Q: A tyrosine stands out on the helical surface this antibody faces, with several aromatic side chains gathered around it. It belongs to the pheromone-binding protein of Antheraea polyphemus.

The target sequence is: SPEIMKNLSNNFGKAMDQCKDELSLPDSVVADLYNFWKDDYVMTDRLAGCAINCLATKLDVVDPDGNLHHGNAKDFAMKHGADETMAQQLVDIIHGCEKSAPPNDDKCMKTIDVAMCFKKEIHKLNWVPNMDLVIGEVLAEV

The starting antibody Fv is: VH: QVQLVQSGAEVKKPGASVKVSCKASGYAFAYFLMHWVRQAPGQGLEWMGYIFPKTGKTKYNEKFRGKATMTSDTSASTAYMELSSLRSDDTAVYYCARAFFGTLAIAYWGQGTTVTVSS VL: DIVMTQSPSTLSASVGDRVTITCKASQDVDNFVAWYQQKPGKAPKLLISDADDLDSGVPSRFSGSGSGTEFTLTISSLQPDDFATYFCQQSYKLPFTFGQGTKLEIK

Predicted structure:
């Protein structure tokens, strides 16, 4: 619903602002996160991976090692409009992506691998958000 | 660091129009909503509308529909607001203000542009 | 339109006082309320978003609370820099509306 989308976008926006300050992130990272869902987008900037990791930490959906906290992630998804089945499916996708990602000591680069895998799976399910519509129109419709 | 620098004060006669500019720097201009807010002398704040520069989509407070026109030039990182058919009660300070990413909440404000309409 | 009604309209106080400003919405706006500080000749400055989230760099003596239709801004120990006009604003439903303002003056 528009109200749920408004709350979700608001929480992500606040976390993003905090992460930009803490990590001194360049503006290019905002464009990376905005364009993330586009079919032909490939995330190559390490700092975008750092941003996603920071966001996940601020939203309390990862453990101290940067791995998905399954319970918190499921609760987060349900708080923002996913039913239990969809929330569990999202958690399972991310977990599967964590398991299939190449080993990497760099948390930012590992996050990129997991995020790109997640994006691919969400595309298969046709659950891709339209960011132009969300920001320009949907958030204003309550 | 985010900065919004507005064009200078304007003195206009009734019936004229004015175009206020708001040049943005320090952030990816196209990806953030830009609000316009006015403040008449000695009065409170009134939300006029916003523009999403990436798509050109606008939303107006109905009070200002037909009076205000909001546009942007992404290549110049500049938002514009034009006021038409000026009357003395259009005398006010006009602010551009940027939202947080992905929200409608106003985070950063320009310095304001005073528009004075007098005969 | 959602009407945001602030009280009081003018408040006289001394340095060190605890000050509370109230904002009442004409209908439920969830937590989509922000508070701004404005000094003469200056643009408004964001203090609080989402009813209770203190903006970065704002002194901890400022706090906000409320949800639904009633919201408060509290300054726990007033400082000389705090004499200004304060506005609440809802961003729940178009058109976004501001309260009429509360002028905080030196007693």

How does the antibody sit there?

A: That residue is target Tyr34, met by heavy-chain Tyr31, Phe52, Lys54 and Phe101. The light chain lies along the target helix running from Glu3 to Lys14. Numbering is sequential along each chain and follows no antibody scheme. All structures and binding effects here are predicted by computer, not measured in a laboratory. Each mutant is compared with the parent sequence, meaning the best design so far.

Q: In which direction do heavy-chain Thr55 to Arg and light-chain Leu94 to Phe together push binding?

A: Nowhere; predicted binding stays about level. Arg55 turns a packing contact with target Asp132 into a salt bridge, but approaches the like charge of target Lys38. Phe94 rests on target Gly136 where leucine meets Ala140. The pose shifts, and the gains and losses may cancel.

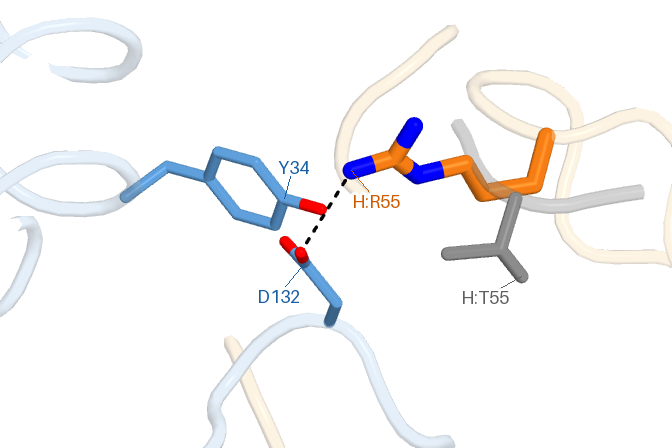
Heavy-chain Thr55 to Arg beside target Tyr34 and Asp132, with the old side chain gray, the new one orange and target residues blue. Only one of the repeated predictions is pictured each time, with dashes for its possible hydrogen bonds; only those that persist from model to model count as bonds in the text.

Q: How does heavy-chain Gly102 to Leu alter the interaction?

A: It leaves the predicted interaction essentially unaltered. This CDR-H3 residue keeps its backbone hydrogen bond to target Ser9, and the new side chain reaches target Ile135. Heavy-chain Leu33 loses that same isoleucine, so one hydrophobic contact may simply replace another.

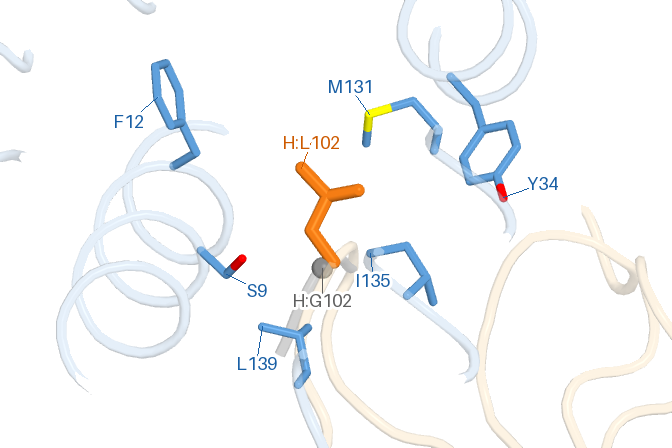
Heavy-chain Gly102 to Leu among target Ser9, Phe12, Tyr34, Met131, Ile135 and Leu139.

Q: Should light-chain Asp30 to Ser count as a gain-of-binding mutant?

A: No, it is predicted to lose binding. In CDR-L1, serine replaces a like-charge encounter with target Glu3 by a hydrogen bond. That looks favorable, so the local contacts do not explain the loss.

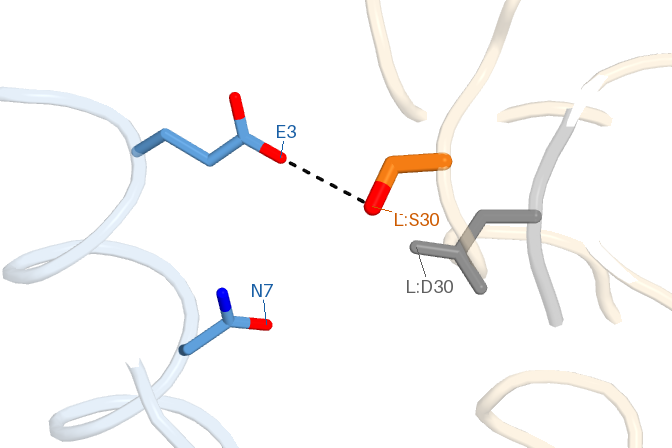
Light-chain Asp30 to Ser near target Glu3 and Asn7.

Q: Which way does heavy-chain Ala28 to Asn push binding?

A: Neither way, in the prediction. This CDR-H1 alanine only grazes target Asp27, while asparagine brings a backbone hydrogen bond to it. Such a bond may add little when water can satisfy the same groups.

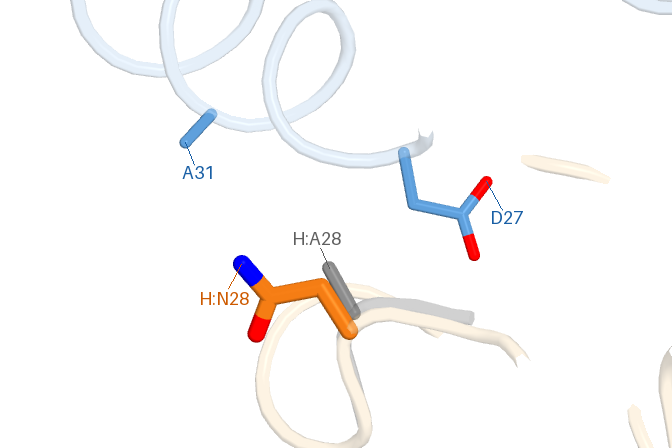
Heavy-chain Ala28 to Asn near target Asp27 and Ala31.

Q: What does combining heavy-chain Gly102 to Leu with light-chain Asp30 to Ser do to the interaction?

A: The predicted interaction is enhanced, and both changes enter the parent sequence. Leu102 keeps the backbone bond to target Ser9 and nestles against target Tyr34, Met131 and Ile135, a hydrophobic patch that glycine has no side chain to reach. Ser30 again trades repulsion from target Glu3 for a hydrogen bond. Neither change helps alone, so the gain belongs to the pair, perhaps because leucine is more fully seated here.

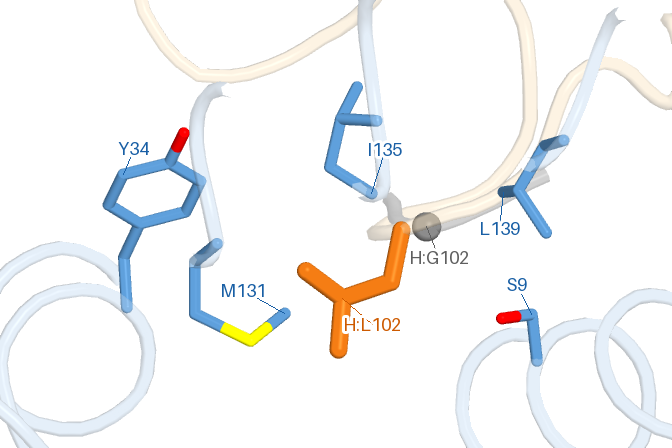
Heavy-chain Gly102 to Leu among target Ser9, Tyr34, Met131, Ile135 and Leu139.

Q: Is heavy-chain Phe100 to Lys with Phe101 to Ser a gain-of-binding mutant?

A: No, predicted binding falls sharply. In the parent sequence, Phe100 lies over target Gly13, Lys14 and Asp17, and Phe101 against target Met16, Val30, Leu33 and Tyr34. The mutant cannot be placed reliably, so its contacts are unknown. Losing so much nonpolar surface is a likely cause, though neither change can be blamed alone.

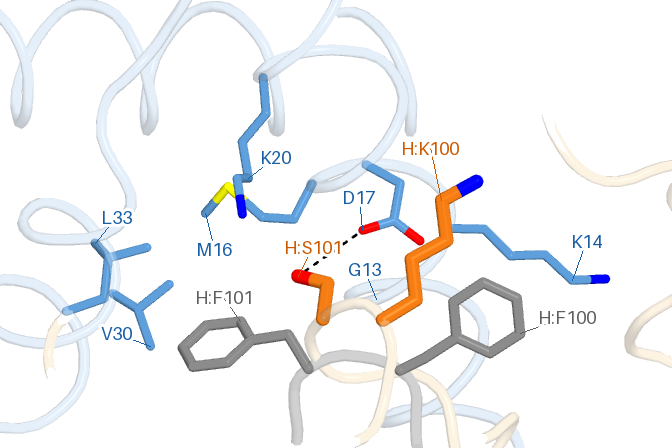
Heavy-chain Phe100 to Lys and Phe101 to Ser, with target Gly13, Lys14, Met16, Asp17, Val30 and Leu33.

Q: In which direction does light-chain Ser91 to Thr move binding?

A: Computed binding stays put. This CDR-L3 position goes from faint contact with target Lys6 to a backbone hydrogen bond, which makes no direct use of threonine's extra methyl group.

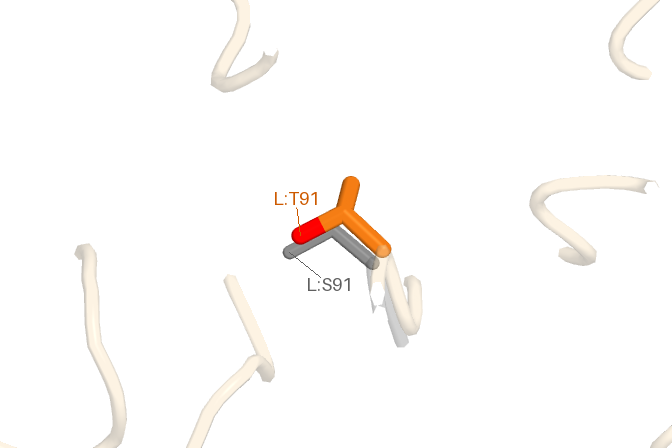
Close-up of light-chain Ser91 to Thr.

Q: How does heavy-chain Leu104 to Ile affect the interaction?

A: The modelled interaction is diminished. Leucine touches target Leu139 and Ala140, whereas isoleucine keeps only Leu139. Both are hydrophobic and equal in size, so branching closer to the backbone probably fits this spot less well.

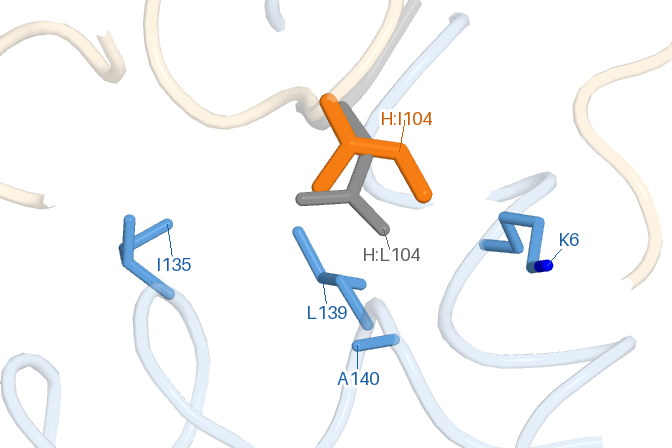
Heavy-chain Leu104 to Ile near target Lys6, Ile135, Leu139 and Ala140.

Q: Does heavy-chain Lys54 to Ser qualify as a gain of binding?

A: No, it is expected to lose binding. This CDR-H2 lysine lies against target Tyr34 and forms a salt bridge with target Asp132, while serine scarcely reaches either. Those contacts seem to be worth more than relief from the nearby positive charge of target Lys38.

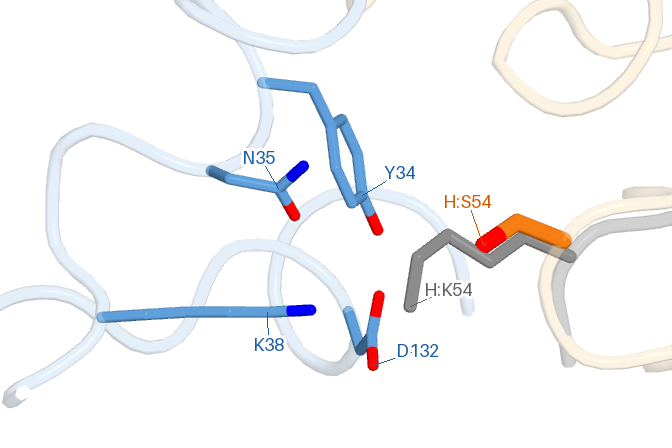
Heavy-chain Lys54 to Ser near target Tyr34, Asn35, Lys38 and Asp132.

Q: Where do heavy-chain Ala28 to Ile and Leu102 to Phe together take binding?

A: It stays about where it is, by prediction. Ile28 keeps target Asp27 but loses Val30. Phe102 retains target Ser9, Met131 and Ile135, and exchanges Tyr34 for Phe12 and Val134. The patch appears to accept a larger hydrophobic group, with no net benefit in this pairing.

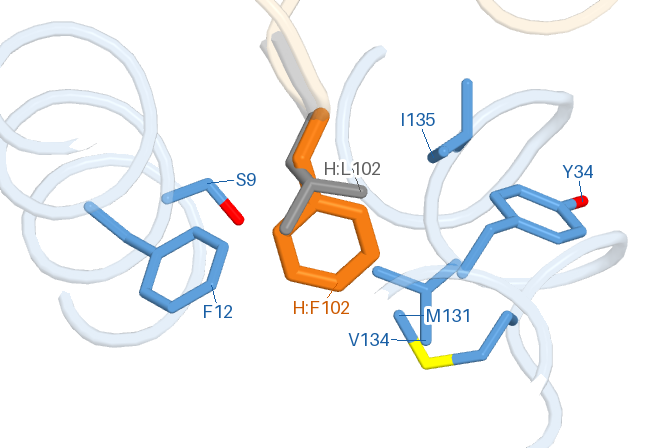
Heavy-chain Leu102 to Phe among target Ser9, Phe12, Tyr34, Met131, Val134 and Ile135.

Q: How do heavy-chain Phe100 to Tyr and Thr103 to Ser together alter the interaction?

A: They diminish the predicted interaction. Tyr100 stays on target Asp17 but loses Gly13 and Lys14. Ser103 hydrogen-bonds to target Asn10 in place of threonine's packing against Ser9 and Asn10. Trading close fit for polarity may be costly along this helix, but the two effects cannot be separated.

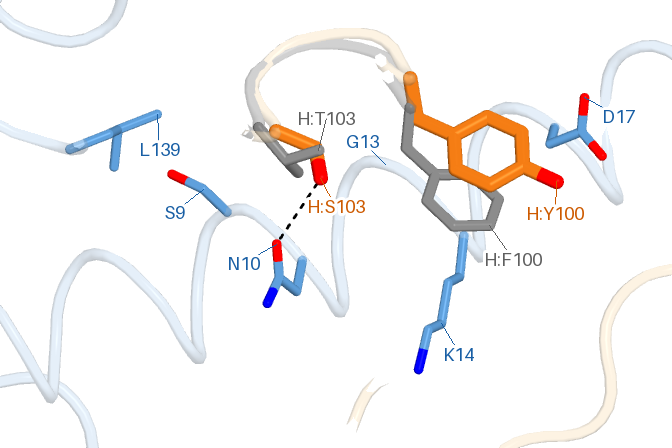
Heavy-chain Phe100 to Tyr and Thr103 to Ser, with target Ser9, Asn10, Gly13, Lys14 and Asp17.

Q: Should light-chain Ser91 to Asp with Tyr92 to Gln be considered a gain-of-binding mutant?

A: No, the predicted effect is neutral. Asp91 gains a backbone hydrogen bond to target Lys6, but no salt bridge. Gln92 keeps its own backbone bond to that lysine and gives up tyrosine's contact with target Val142. Bonding through the backbone may explain why these side chains can vary.

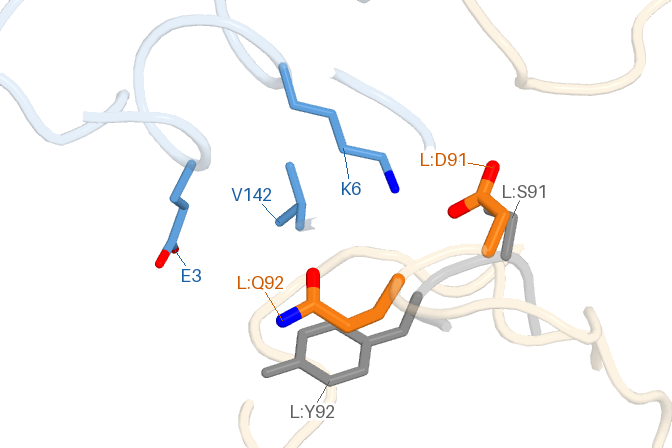
Light-chain Ser91 to Asp and Tyr92 to Gln near target Glu3, Lys6 and Val142.

Q: In which direction does heavy-chain Ala99 to Gly push binding?

A: Downward, in the prediction. Neither residue has a lasting contact with the target, so any effect is presumably indirect. Neighboring heavy-chain Phe100 loses target Gly13 and Lys14, which suggests that glycine loosens CDR-H3.

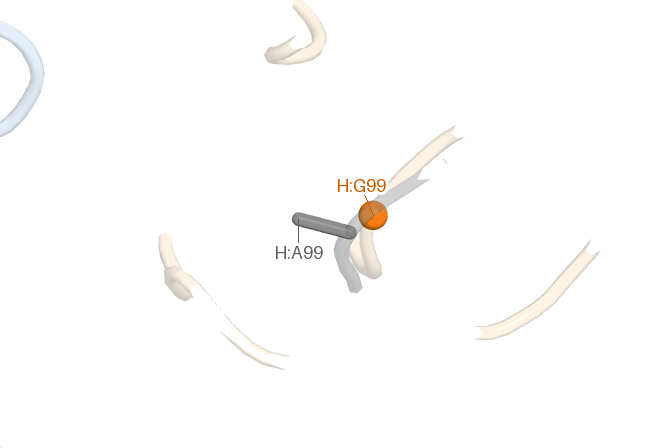
Close-up of heavy-chain Ala99 to Gly.

Q: What does heavy-chain Leu102 to Asp do to the interaction?

A: The predicted interaction is greatly diminished, and no dependable arrangement of the complex emerges. Leucine sits against target Tyr34, Met131 and Ile135. Aspartate there would have to shed water without a positive partner, a probable reason for the large loss.

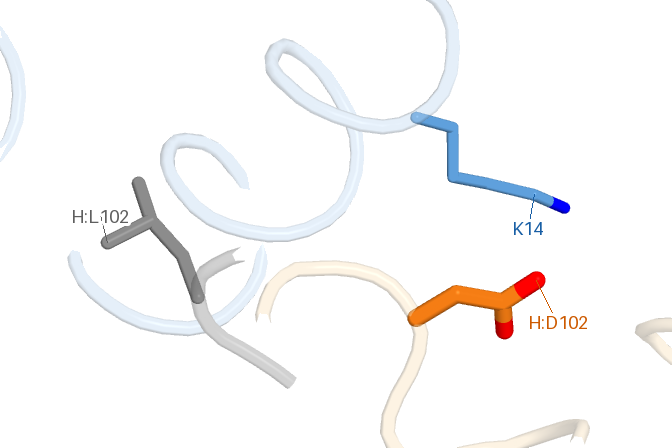
Heavy-chain Leu102 to Asp with target Lys14, the old binder laid onto the new pose.

Q: Is heavy-chain Phe32 to Tyr a gain-of-binding mutant?

A: Yes, it gains slightly in predicted binding and joins the parent sequence. In CDR-H1, phenylalanine leans on target Val30, while tyrosine hydrogen-bonds to target Asp17. Heavy-chain Phe101 also gains a backbone bond to that aspartate. A ring with a hydroxyl plausibly suits this border between nonpolar and charged surface.

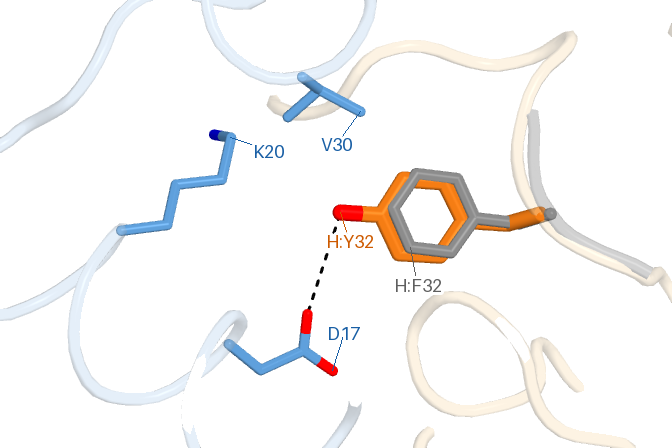
Heavy-chain Phe32 to Tyr near target Asp17, Lys20 and Val30.

Q: On this parent sequence, which way does light-chain Ser91 to Thr push binding?

A: Nowhere; modelled binding again holds steady. A glancing contact with target Lys6 becomes a backbone hydrogen bond as before, while heavy-chain contacts are both gained and lost. Serine stays.

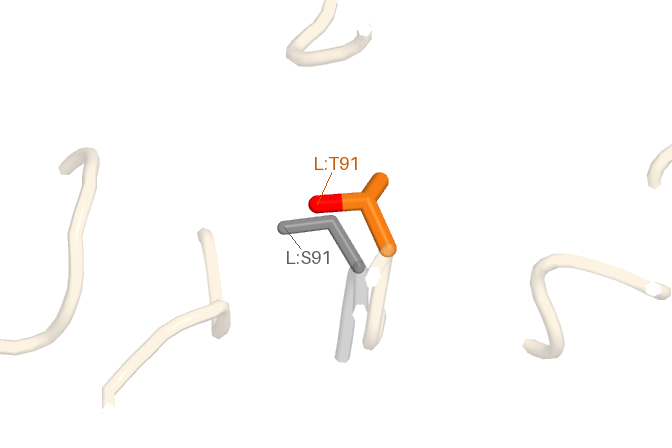
Close-up of light-chain Ser91 to Thr.

Q: How does heavy-chain Lys54 to Asp alter the interaction?

A: The computed interaction is diminished. Aspartate hydrogen-bonds to target Tyr34, but gives up lysine's packing there and puts a negative charge beside target Asp132. As with serine, the salt bridge disappears, which points to a preference for a long, positive side chain.

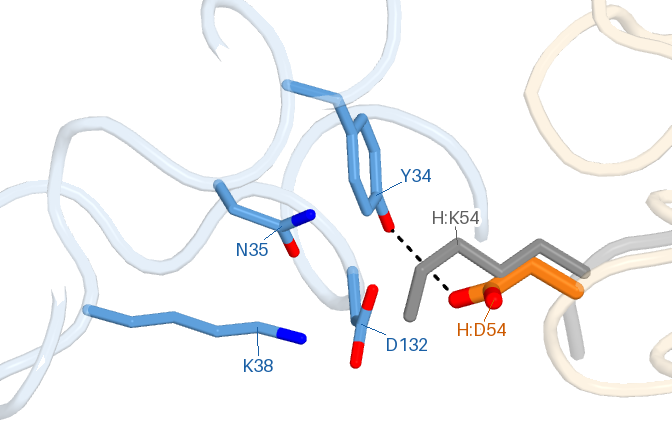
Heavy-chain Lys54 to Asp near target Tyr34, Asn35, Lys38 and Asp132.

Q: Should heavy-chain Ala105 to Ile count as a gain of binding?

A: Yes, it is predicted to gain binding, and it enters the parent sequence. This CDR-H3 alanine only brushes target Asn10, whereas isoleucine fits against both Asn10 and Lys14. Even polar residues offer carbon surface, and the larger side chain probably fills a gap beside them.

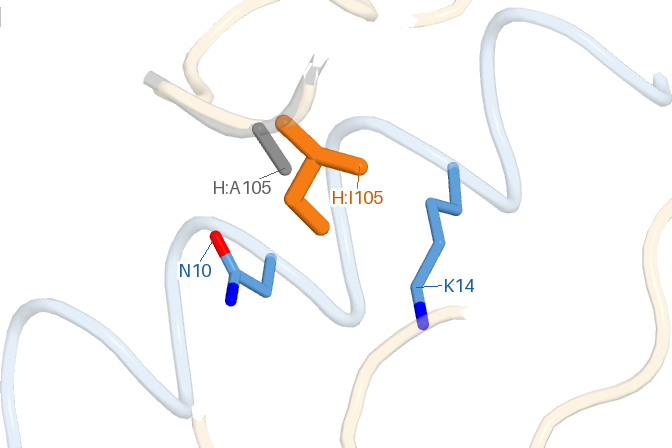
Heavy-chain Ala105 to Ile beside target Asn10 and Lys14.

Q: In which direction does light-chain Phe32 to Gln push binding?

A: Predicted binding hardly moves, so phenylalanine stays. Its ring covers target Glu3, Lys6 and Asn7, while glutamine keeps Lys6 and hydrogen-bonds to Asn7 and Asn10. On this polar stretch, the new bonds seem to offset the lost packing.

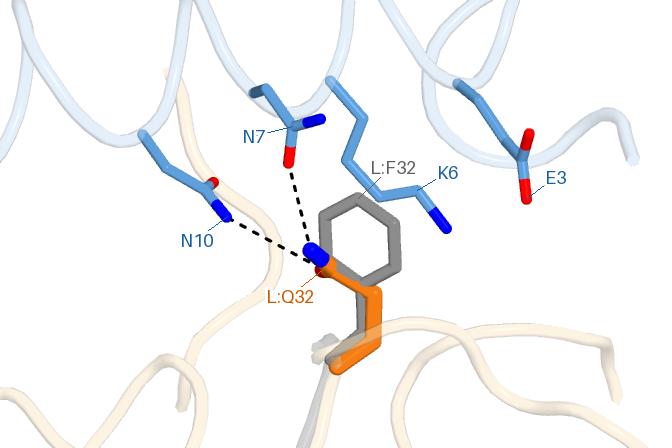
Light-chain Phe32 to Gln near target Glu3, Lys6, Asn7 and Asn10.

Q: Which design comes out best overall?

A: The one carrying heavy-chain Phe32 to Tyr, Gly102 to Leu and Ala105 to Ile, plus light-chain Asp30 to Ser. Its predicted binding is far better than that of the starting antibody, and its interface is modelled with confidence.

Its sequence is: VH: QVQLVQSGAEVKKPGASVKVSCKASGYAFAYYLMHWVRQAPGQGLEWMGYIFPKTGKTKYNEKFRGKATMTSDTSASTAYMELSSLRSDDTAVYYCARAFFLTLIIAYWGQGTTVTVSS VL: DIVMTQSPSTLSASVGDRVTITCKASQDVSNFVAWYQQKPGKAPKLLISDADDLDSGVPSRFSGSGSGTEFTLTISSLQPDDFATYFCQQSYKLPFTFGQGTKLEIK

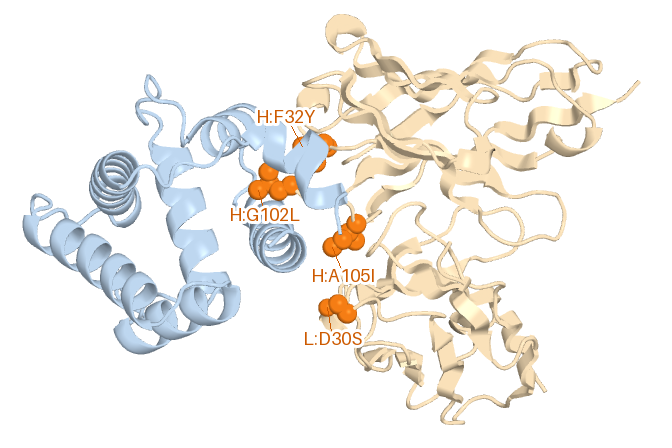
The whole final complex, with the target pale blue, the binder pale orange and side chains that differ from the start as orange spheres.

Q: What does this target want from a binder?

A: The predictions favor a largely hydrophobic heavy-chain CDR-H3 at the center. Its Phe100 and Phe101 cover the target surface around Asp17, Val30 and Tyr34. Heavy-chain position 102 suits a bulky nonpolar residue facing target Met131 and Ile135, although leucine's gain appears only alongside light-chain Ser30. Heavy-chain position 104 prefers leucine to isoleucine, and 105 prefers isoleucine to alanine.

Around that center, they favor matched charges, with heavy-chain Lys54 opposite target Asp132. The final model also pairs light-chain Asp50 and Asp53 with target Lys14, though no mutant tests them. Tyrosine has a small edge at heavy-chain position 32, but it rests on target Val30 in the final model, so its hydrogen bond to Asp17 is an uncertain explanation. Heavy-chain position 28 and light-chain positions 32, 91 and 92 tolerate the alternatives tried.

The predictions argue most strongly against aspartate at heavy-chain position 102 and against replacing heavy-chain Phe100 and Phe101 together with polar, nonaromatic residues. They also disfavor a short or acidic residue at heavy-chain position 54, glycine at 99, and tyrosine at 100 paired with serine at 103. An added hydrogen bond is seldom enough to improve predicted binding here, especially when it costs packing or a salt bridge.